Q: The target is a bacterial BolA family transcriptional regulator, or one domain of it: MITSETLTSYVRKAMPDAQVSVTDKTGALDHLAVRIVSNAFKDKNLLDRHRMVYQALNEPMKDGRIHALEIKADTPDGN

The starting nanobody is: EVQLVESGGGLVQPGGSLRLSCAASGFTSERTVHSWVRQAPGKGLEWVATISNDGGSADYVDSVKGRFTISRDNAKKSLYLQMNSLRAEDTAVYYCARFDPLNPDKLYRGQGTLVTVSS

Co-folded model of the target and the binder:
Amino acid sequence: MITSETLTSYVRKAMPDAQVSVTDKTGALDHLAVRIVSNAFKDKNLLDRHRMVYQALNEPMKDGRIHALEIKADTPDGN
Amino acid sequence: EVQLVESGGGLVQPGGSLRLSCAASGFTSERTVHSWVRQAPGKGLEWVATISNDGGSADYVDSVKGRFTISRDNAKKSLYLQMNSLRAEDTAVYYCARFDPLNPDKLYRGQGTLVTVSS
């Protein structure tokens, strides 16, 4: 299980300007919906944006703190 | 072992339609986004479309918006690309592609299926 604070810190290590919103889909803190707003997504397609997020969260994915992740990855101006 | 097998390519006239399929085996597809990419003769890979793991969101390269529709059936481990209003510039080998969320730097794709749009 991962807290939203810890998840945010992983994301901000890769994307320092990120604003992160976390929703716990199951109540068990292991199936999460996240919305990340960052300029790092500028000119990135949906595939690349998802890869960037999974790269940032690789450690908690590999050690099982996150089992499933639904991602919304936006720029501050809406893309 | 992850394997992806594309099918449904062929020769079609401009303005025509094709439906591509991708069958995934080994690893379950419902945990990751799934994409179509293409490679025109003598060119690099171009991203075409991506669909979210639950099928709720899709994104397309501008050149195919309104003409192509990506879809998935997670129970059948299948990905589809409906291609309408085809143009000569859509001629390419089409690949389905995905990454493993645990190894996001590695992109898996199949052998591809050739789509030729010509009179």
């Amino acid at each position: 299980m991962i807290t939203s604070e810890t998840l945010t810190s992983y994301v901000r290590k890769a994307m320092p300007d990120a604003q992160v919103s976390v929703t716990d889909k199951t109540g068990a803190l292991d199936h999460l919906a996240v919305r990340i707003v960052s300029n790092a997504f500028k000119d990135k397609n949906l595939l690349d944006r998802h890869r960037m997020v999974y790269q940032a969260l690789n450690e908690p994915m590999k050690d099982g703190r996150i089992h499933a992740l639904e991602i919304k990855a936006d720029t501050p101006d809406g893309n | 072992e992850v394997q992806l097998v594309e099918s449904g390519g062929g020769l079609v006239q401009p303005g025509g339609s094709l439906r591509l399929s991708c069958a995934a085996s080994g690893f379950t597809s419902e945990r990751t986004v799934h994409s179509w990419v293409r490679q025109a003769p003598g060119k690099g890979l171009e991203w075409v479309a991506t669909i979210s793991n639950d099928g709720g969101s899709a994104d397309y390269v501008d050149s195919v918006k309104g003409r192509f529709t990506i879809s998935r059936d997670n129970a059948k481990k299948s990905l589809y690309l409906q291609m309408n209003s085809l143009r000569a510039e859509d001629t390419a080998v089409y690949y389905c592609a995905r990454f493993d969320p645990l190894n996001p730097d590695k992109l898996y794709r199949g052998q591809g299926t050739l789509v030729t749009v010509s009179s």

Where do they meet?

A: Mainly along the target's helical stretch from L46 to K62, and beside its H67 and the strand residues L69 to I71. Numbering is sequential along each chain. All structures and outcomes here come from prediction, with nothing measured.

In the binder's CDR3, F99 lies against target L47, H50, R51 and Y54, while L102, P104 and D105 make backbone hydrogen bonds to the helix. This design is the first template, the running best on which variants are built.

Q: What happens with V33N, D54N, D59F and N103Y?

A: Predicted affinity falls sharply. In the template, binder V33 rests on target H50, D54 sits near the like-charged target E70, D59 hydrogen-bonds to the backbone of target L46, and N103 grazes target K62. Removing a repulsion could help, but hydrophobic and hydrogen-bonding side chains go too. The variant cannot be placed reliably, so its contacts are unknown.

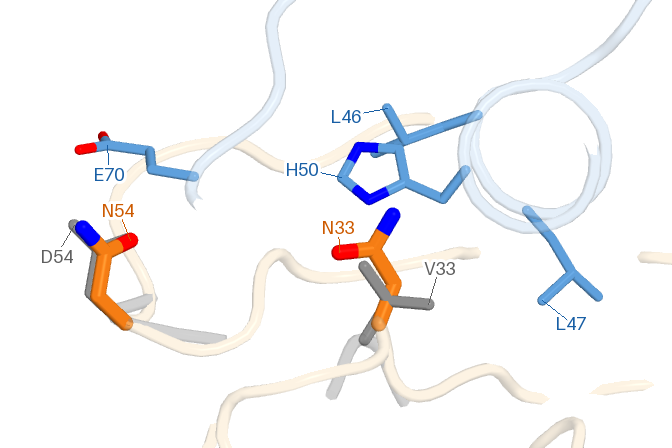
V33N and D54N on the template's pose near target L46, L47, H50 and E70, with old side chains gray, new ones orange and target residues blue. Only one of the repeated predictions is pictured each time, with dashes for its possible hydrogen bonds; the description keeps to bonds found in a majority of the models.

Q: And N53I, P101L, P104L and K106D?

A: This variant is predicted to bind worse, with an uncertain pose. Both binder prolines originally touch target Y54, and P104 also meets target R51 and Q55; binder N53 and K106 make little contact. Leucines may loosen a loop that the prolines stiffen.

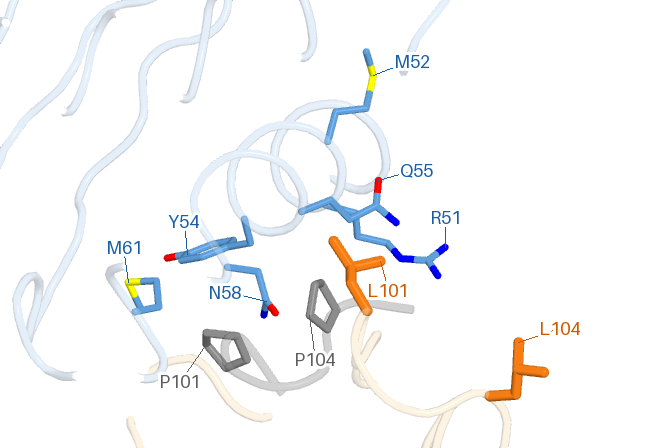
P104L and P101L on the template's pose, by target R51, Y54 and Q55.

Q: What about F99A with L102E?

A: The modelled interaction gets much weaker. Alanine removes the binder's central aromatic ring, and glutamate puts a charge where leucine leans on target M61 and K62. Lost hydrophobic packing is plausible, though no dependable structure shows it.

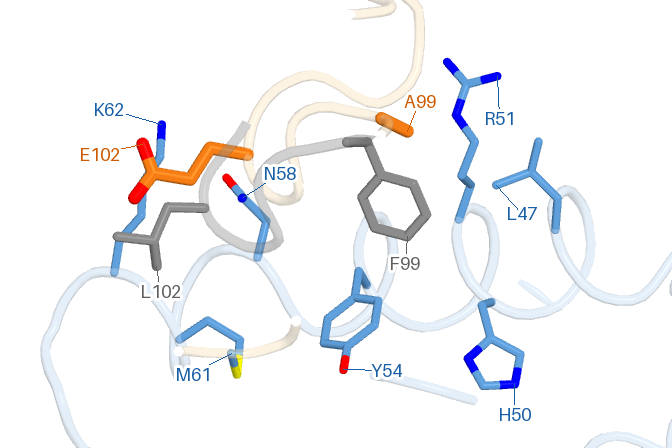
F99A and L102E on the template's pose, with target L47, Y54, M61 and K62.

Q: How do H34N, D54S, P101V and N103D fare?

A: They underperform badly in silico, with no settled pose. Of the replaced binder residues, only P101 has a substantial packing contact, with target Y54. The old contacts do not identify a cause.

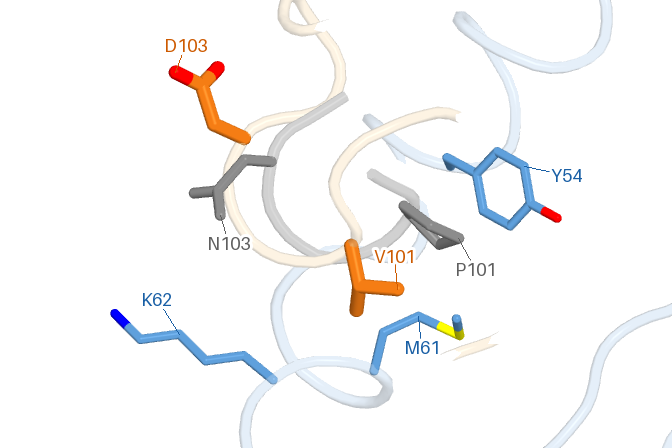
P101V and N103D beside target Y54, M61 and K62.

Q: What does F99W with P101L do?

A: The pair is predicted to be harmful. Both binder positions adjoin target Y54 in the template, and both side chains grow. They may crowd it, but the variant's placement is too uncertain to tell.

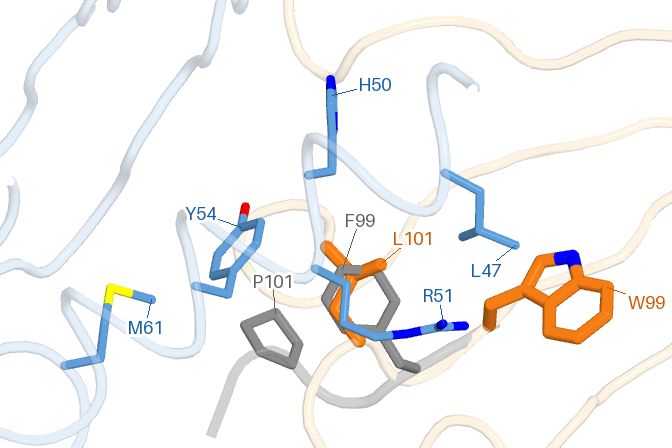
F99W and P101L with target L47, H50, R51 and Y54.

Q: And S35Y, A58S, F99Q and D105E?

A: Predicted affinity falls steeply, and no reliable pose emerges. Binder S35 and A58 only brush target L47 and L46, respectively. Glutamine gives up the ring at binder 99, while the longer glutamate could disturb the hydrogen bond from binder 105 to target Q55.

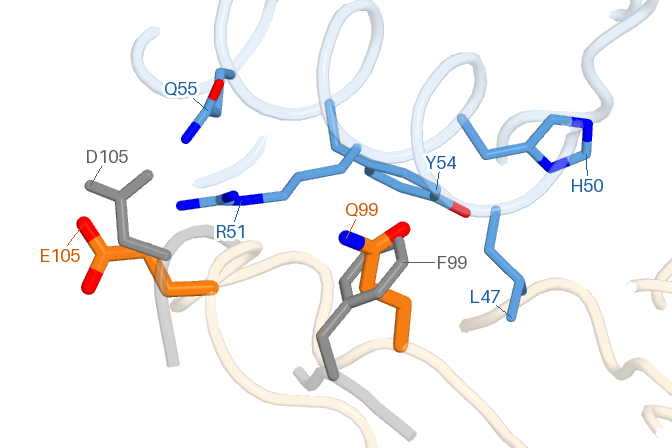
F99Q and D105E near target H50, R51, Y54 and Q55.

Q: What follows from L102S and D105Y?

A: The variant is predicted to bind far worse. Its contacts are unresolved, but serine offers target M61 little hydrophobic surface, and tyrosine may be too bulky to reproduce the aspartate's bond to target Q55.

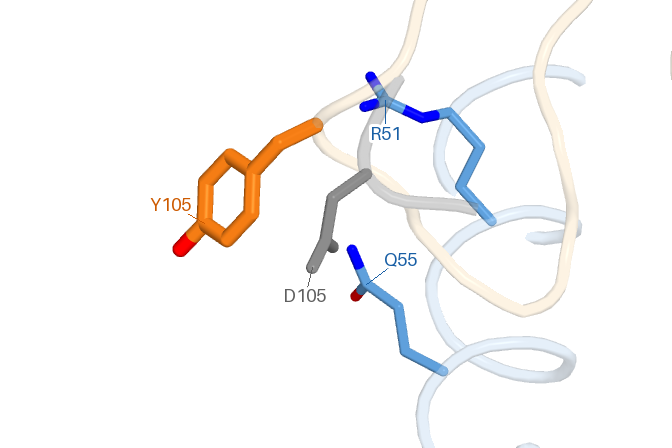
D105Y on the template's pose, beside target R51 and Q55.

Q: How about S35L, F99E, P104I and L107V?

A: Together they are predicted to be very harmful, leaving the pose in doubt. Binder S35 and L107 start with little or no contact. Burying a charge against target L47 and Y54 could be costly, as could losing the proline that fits against target Y54 and Q55.

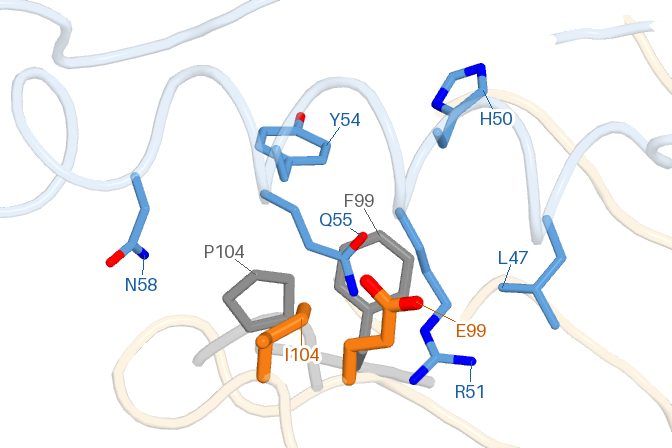
F99E and P104I on the template's pose, among target L47, R51, Y54 and Q55.

Q: And L102F with D105Y?

A: The modelled interaction again gets much weaker, without a trustworthy pose. Binder 102, originally against target M61 and K62, stays hydrophobic this time. Suspicion falls on the repeated D105Y, although serine and phenylalanine might each be poor substitutes for leucine.

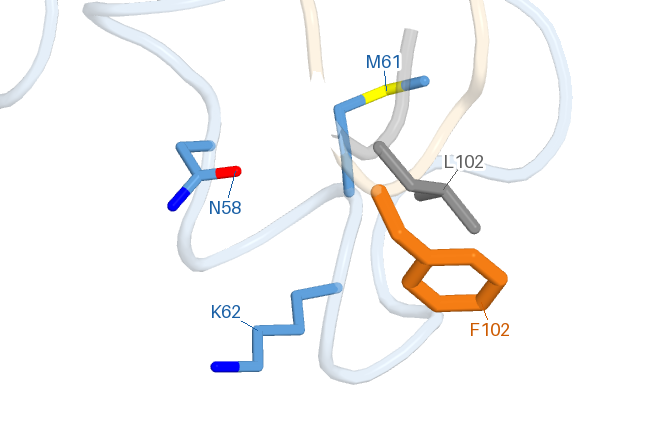
L102F with target N58, M61 and K62.

Q: What do P104S and L107F give?

A: A large fall in predicted affinity. Binder L107 has no consistent target partner, whereas the ring of P104 nestles against target Y54 and Q55. Serine would supply less packing and rigidity, but the new arrangement is unknown.

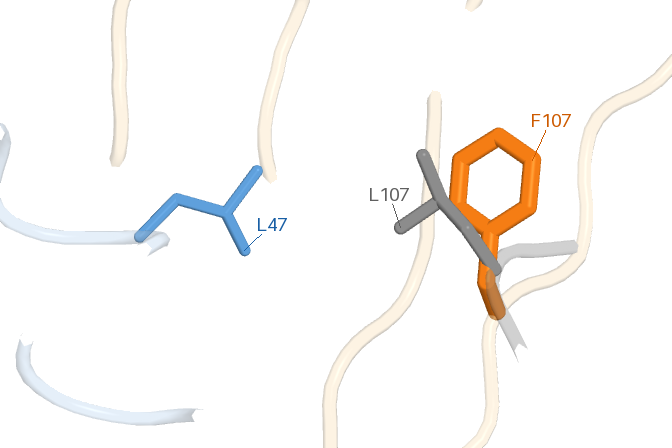
L107F on the template's pose, near target L47.

Q: What about D59F, F99E, P101Y and D105L?

A: This variant underperforms heavily in silico and cannot be positioned with confidence. The binder loses the aspartate side chains that bond to target L46 and Q55, and two residues touching target Y54 change. Any of these could matter.

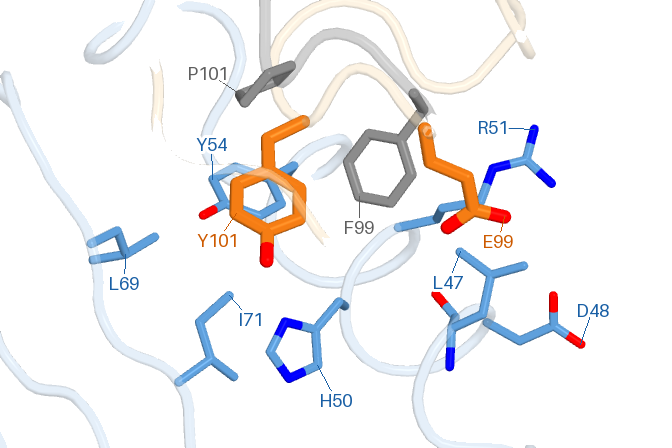
F99E and P101Y on the template's pose, around target L47, H50, R51 and Y54.

Q: And A58E with P101R?

A: They are predicted to be harmless, with about the same result, so the template stays. Binder 58 loses its faint touch on target L46. R101 keeps target Y54 and reaches target M61, presumably through arginine's long hydrocarbon stem. Proline therefore seems dispensable at binder 101.

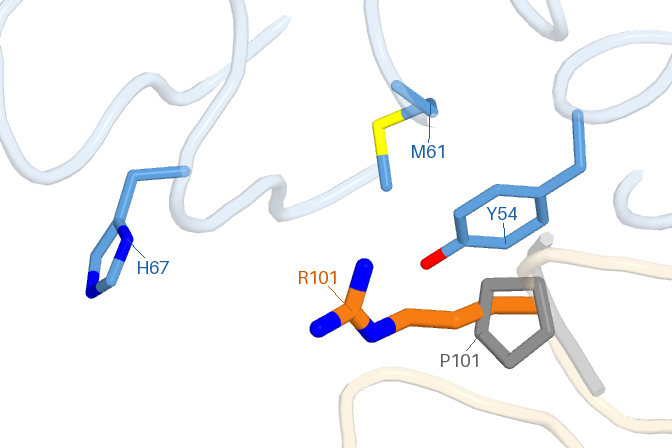
P101R beside target Y54, M61 and H67.

Q: How do G55T, S57T, A58I and P101V fare?

A: Predicted affinity rises greatly, and all four enter the new template. Binder G55 has no lasting contact, but T55 lies along target A68, L69 and E70. Binder V101 keeps target Y54 and adds M61. Binder 57 shifts its light touch from target L46 to E70, and 58 loses its own on target L46.

Elsewhere, binder S35 and L107 replace framework W47 against target L47. Small branched side chains seem to fill unused space, though no mutation can take sole credit.

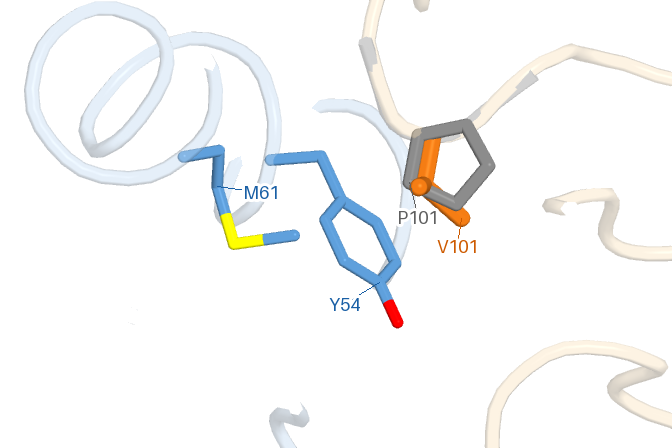
P101V with target Y54 and M61.

Q: What happens with S52D and N103D?

A: The variant is predicted to bind better and becomes the template. Binder S52 has no stable partner, whereas D52 sits against target H50 and Y54 and hydrogen-bonds to both. A carboxylate suits these rings, since each can donate a hydrogen bond. Binder 103 remains marginal, skimming target N58 but no longer K62, so S52D is the likelier contributor, though it is not isolated.

Binder T57 also settles against target L46 and H50, and binder T50 against target L47. Binder V101 loses target M61, W47 loses target L46, and L107 loses target L47.

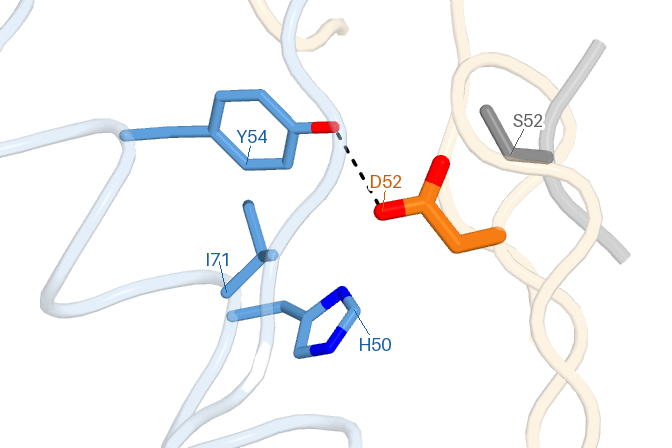
S52D near target H50, Y54 and I71.

Q: And T32Y, H34N, D54E and K106P?

A: The modelled interaction gets far weaker, with no clear pose. Contacts explain little: binder T32 and H34 have no steady ones, D54 just grazes target Y54 and M61, and K106 grazes target R51. Altered loop shape is one possibility.

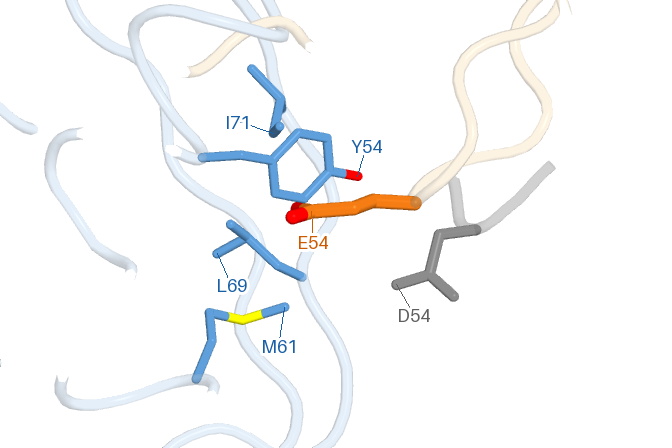
D54E on the template's pose, near target Y54, M61, L69 and I71.

Q: What about D52E, T55L, T57S and K106E?

A: They are predicted to be strongly harmful. Binder E52 keeps the hydrogen bond to target Y54 but loses target H50. L55 trades target I71 for H31 and L69, S57 gives up target L46 and H50, and E106 loses a slight touch on target R51. Despite some gains elsewhere, the longer side chains at binder 52 and 55 may upset CDR2's fit.

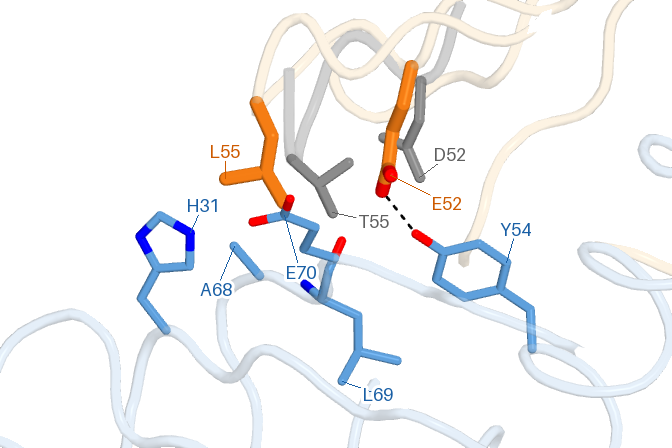
T55L and D52E by target H31, Y54, L69 and E70, with the template laid onto the variant's pose.

Q: How do T28I, D54S, T55V and I58P fare?

A: They underperform by a wide margin in silico. Binder V55 retains target E70 but loses I71, while the other new residues make no sustained contact. Binder D52 also loses packing against target Y54, and T57 against target L46. Valine lacks threonine's hydroxyl and proline restricts the backbone, so either might shift CDR2.

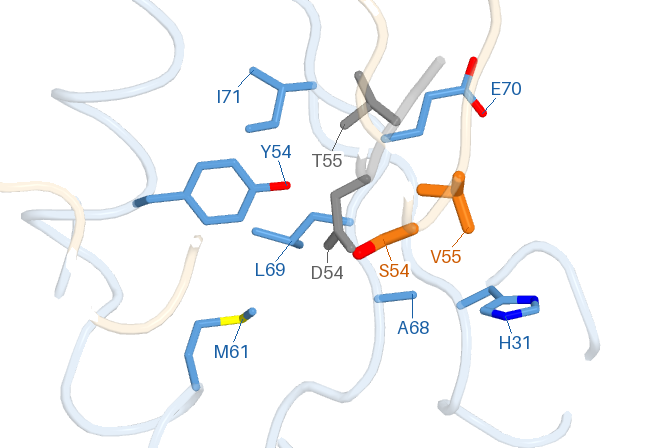
T55V and D54S with target Y54, M61, E70 and I71.

Q: And E30D, T55V, I58P and K106R?

A: Predicted affinity falls a long way. Binder 30 and 106 remain peripheral, but V55 moves from target E70 and I71 to H31 and A68. Binder D52 loses its bond to target H50, and binder T50 leaves target L46 and L47, though T57 gains a bond to target E70. The recurring T55V and I58P are suspect, but their effects cannot be separated.

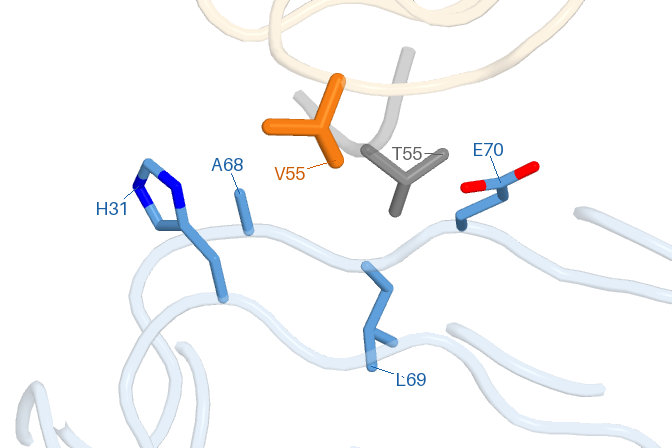
T55V by target H31, A68, L69 and E70, with the template laid onto the variant's pose.

Q: Which design comes out best overall?

A: The one carrying S52D, G55T, S57T, A58I, P101V and N103D. It is predicted to bind far better than the start, with a confidently modelled interface: EVQLVESGGGLVQPGGSLRLSCAASGFTSERTVHSWVRQAPGKGLEWVATIDNDTGTIDYVDSVKGRFTISRDNAKKSLYLQMNSLRAEDTAVYYCARFDVLDPDKLYRGQGTLVTVSS

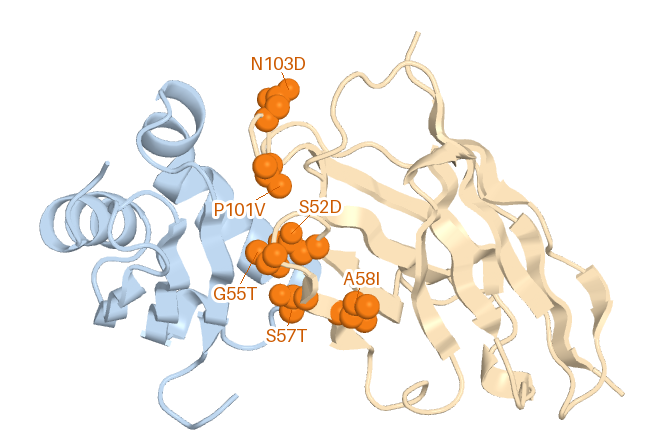
The final complex, with the target pale blue, the binder pale orange and side chains that differ from the start as orange spheres.

Q: So what does this target want from a binder?

A: The predictions favor hydrophobic cover around target Y54, supplied by binder V33, F99, V101 and P104, with binder L102 on target M61 and D105 bonding to target R51 and Q55. Binder 101 has some latitude, since arginine also appears tolerated.

In CDR2, they favor a short acidic side chain at 52, bridging target H50 and Y54. Threonine suits binder 55, against target E70 and I71, and binder 57, against target L46 and H50.

They disfavor variants that replace binder F99, L102, P104 or D105, lengthen D52 and T55, or combine T55V with I58P. Because these mutations always come in groups, each warning about a single position remains an inference.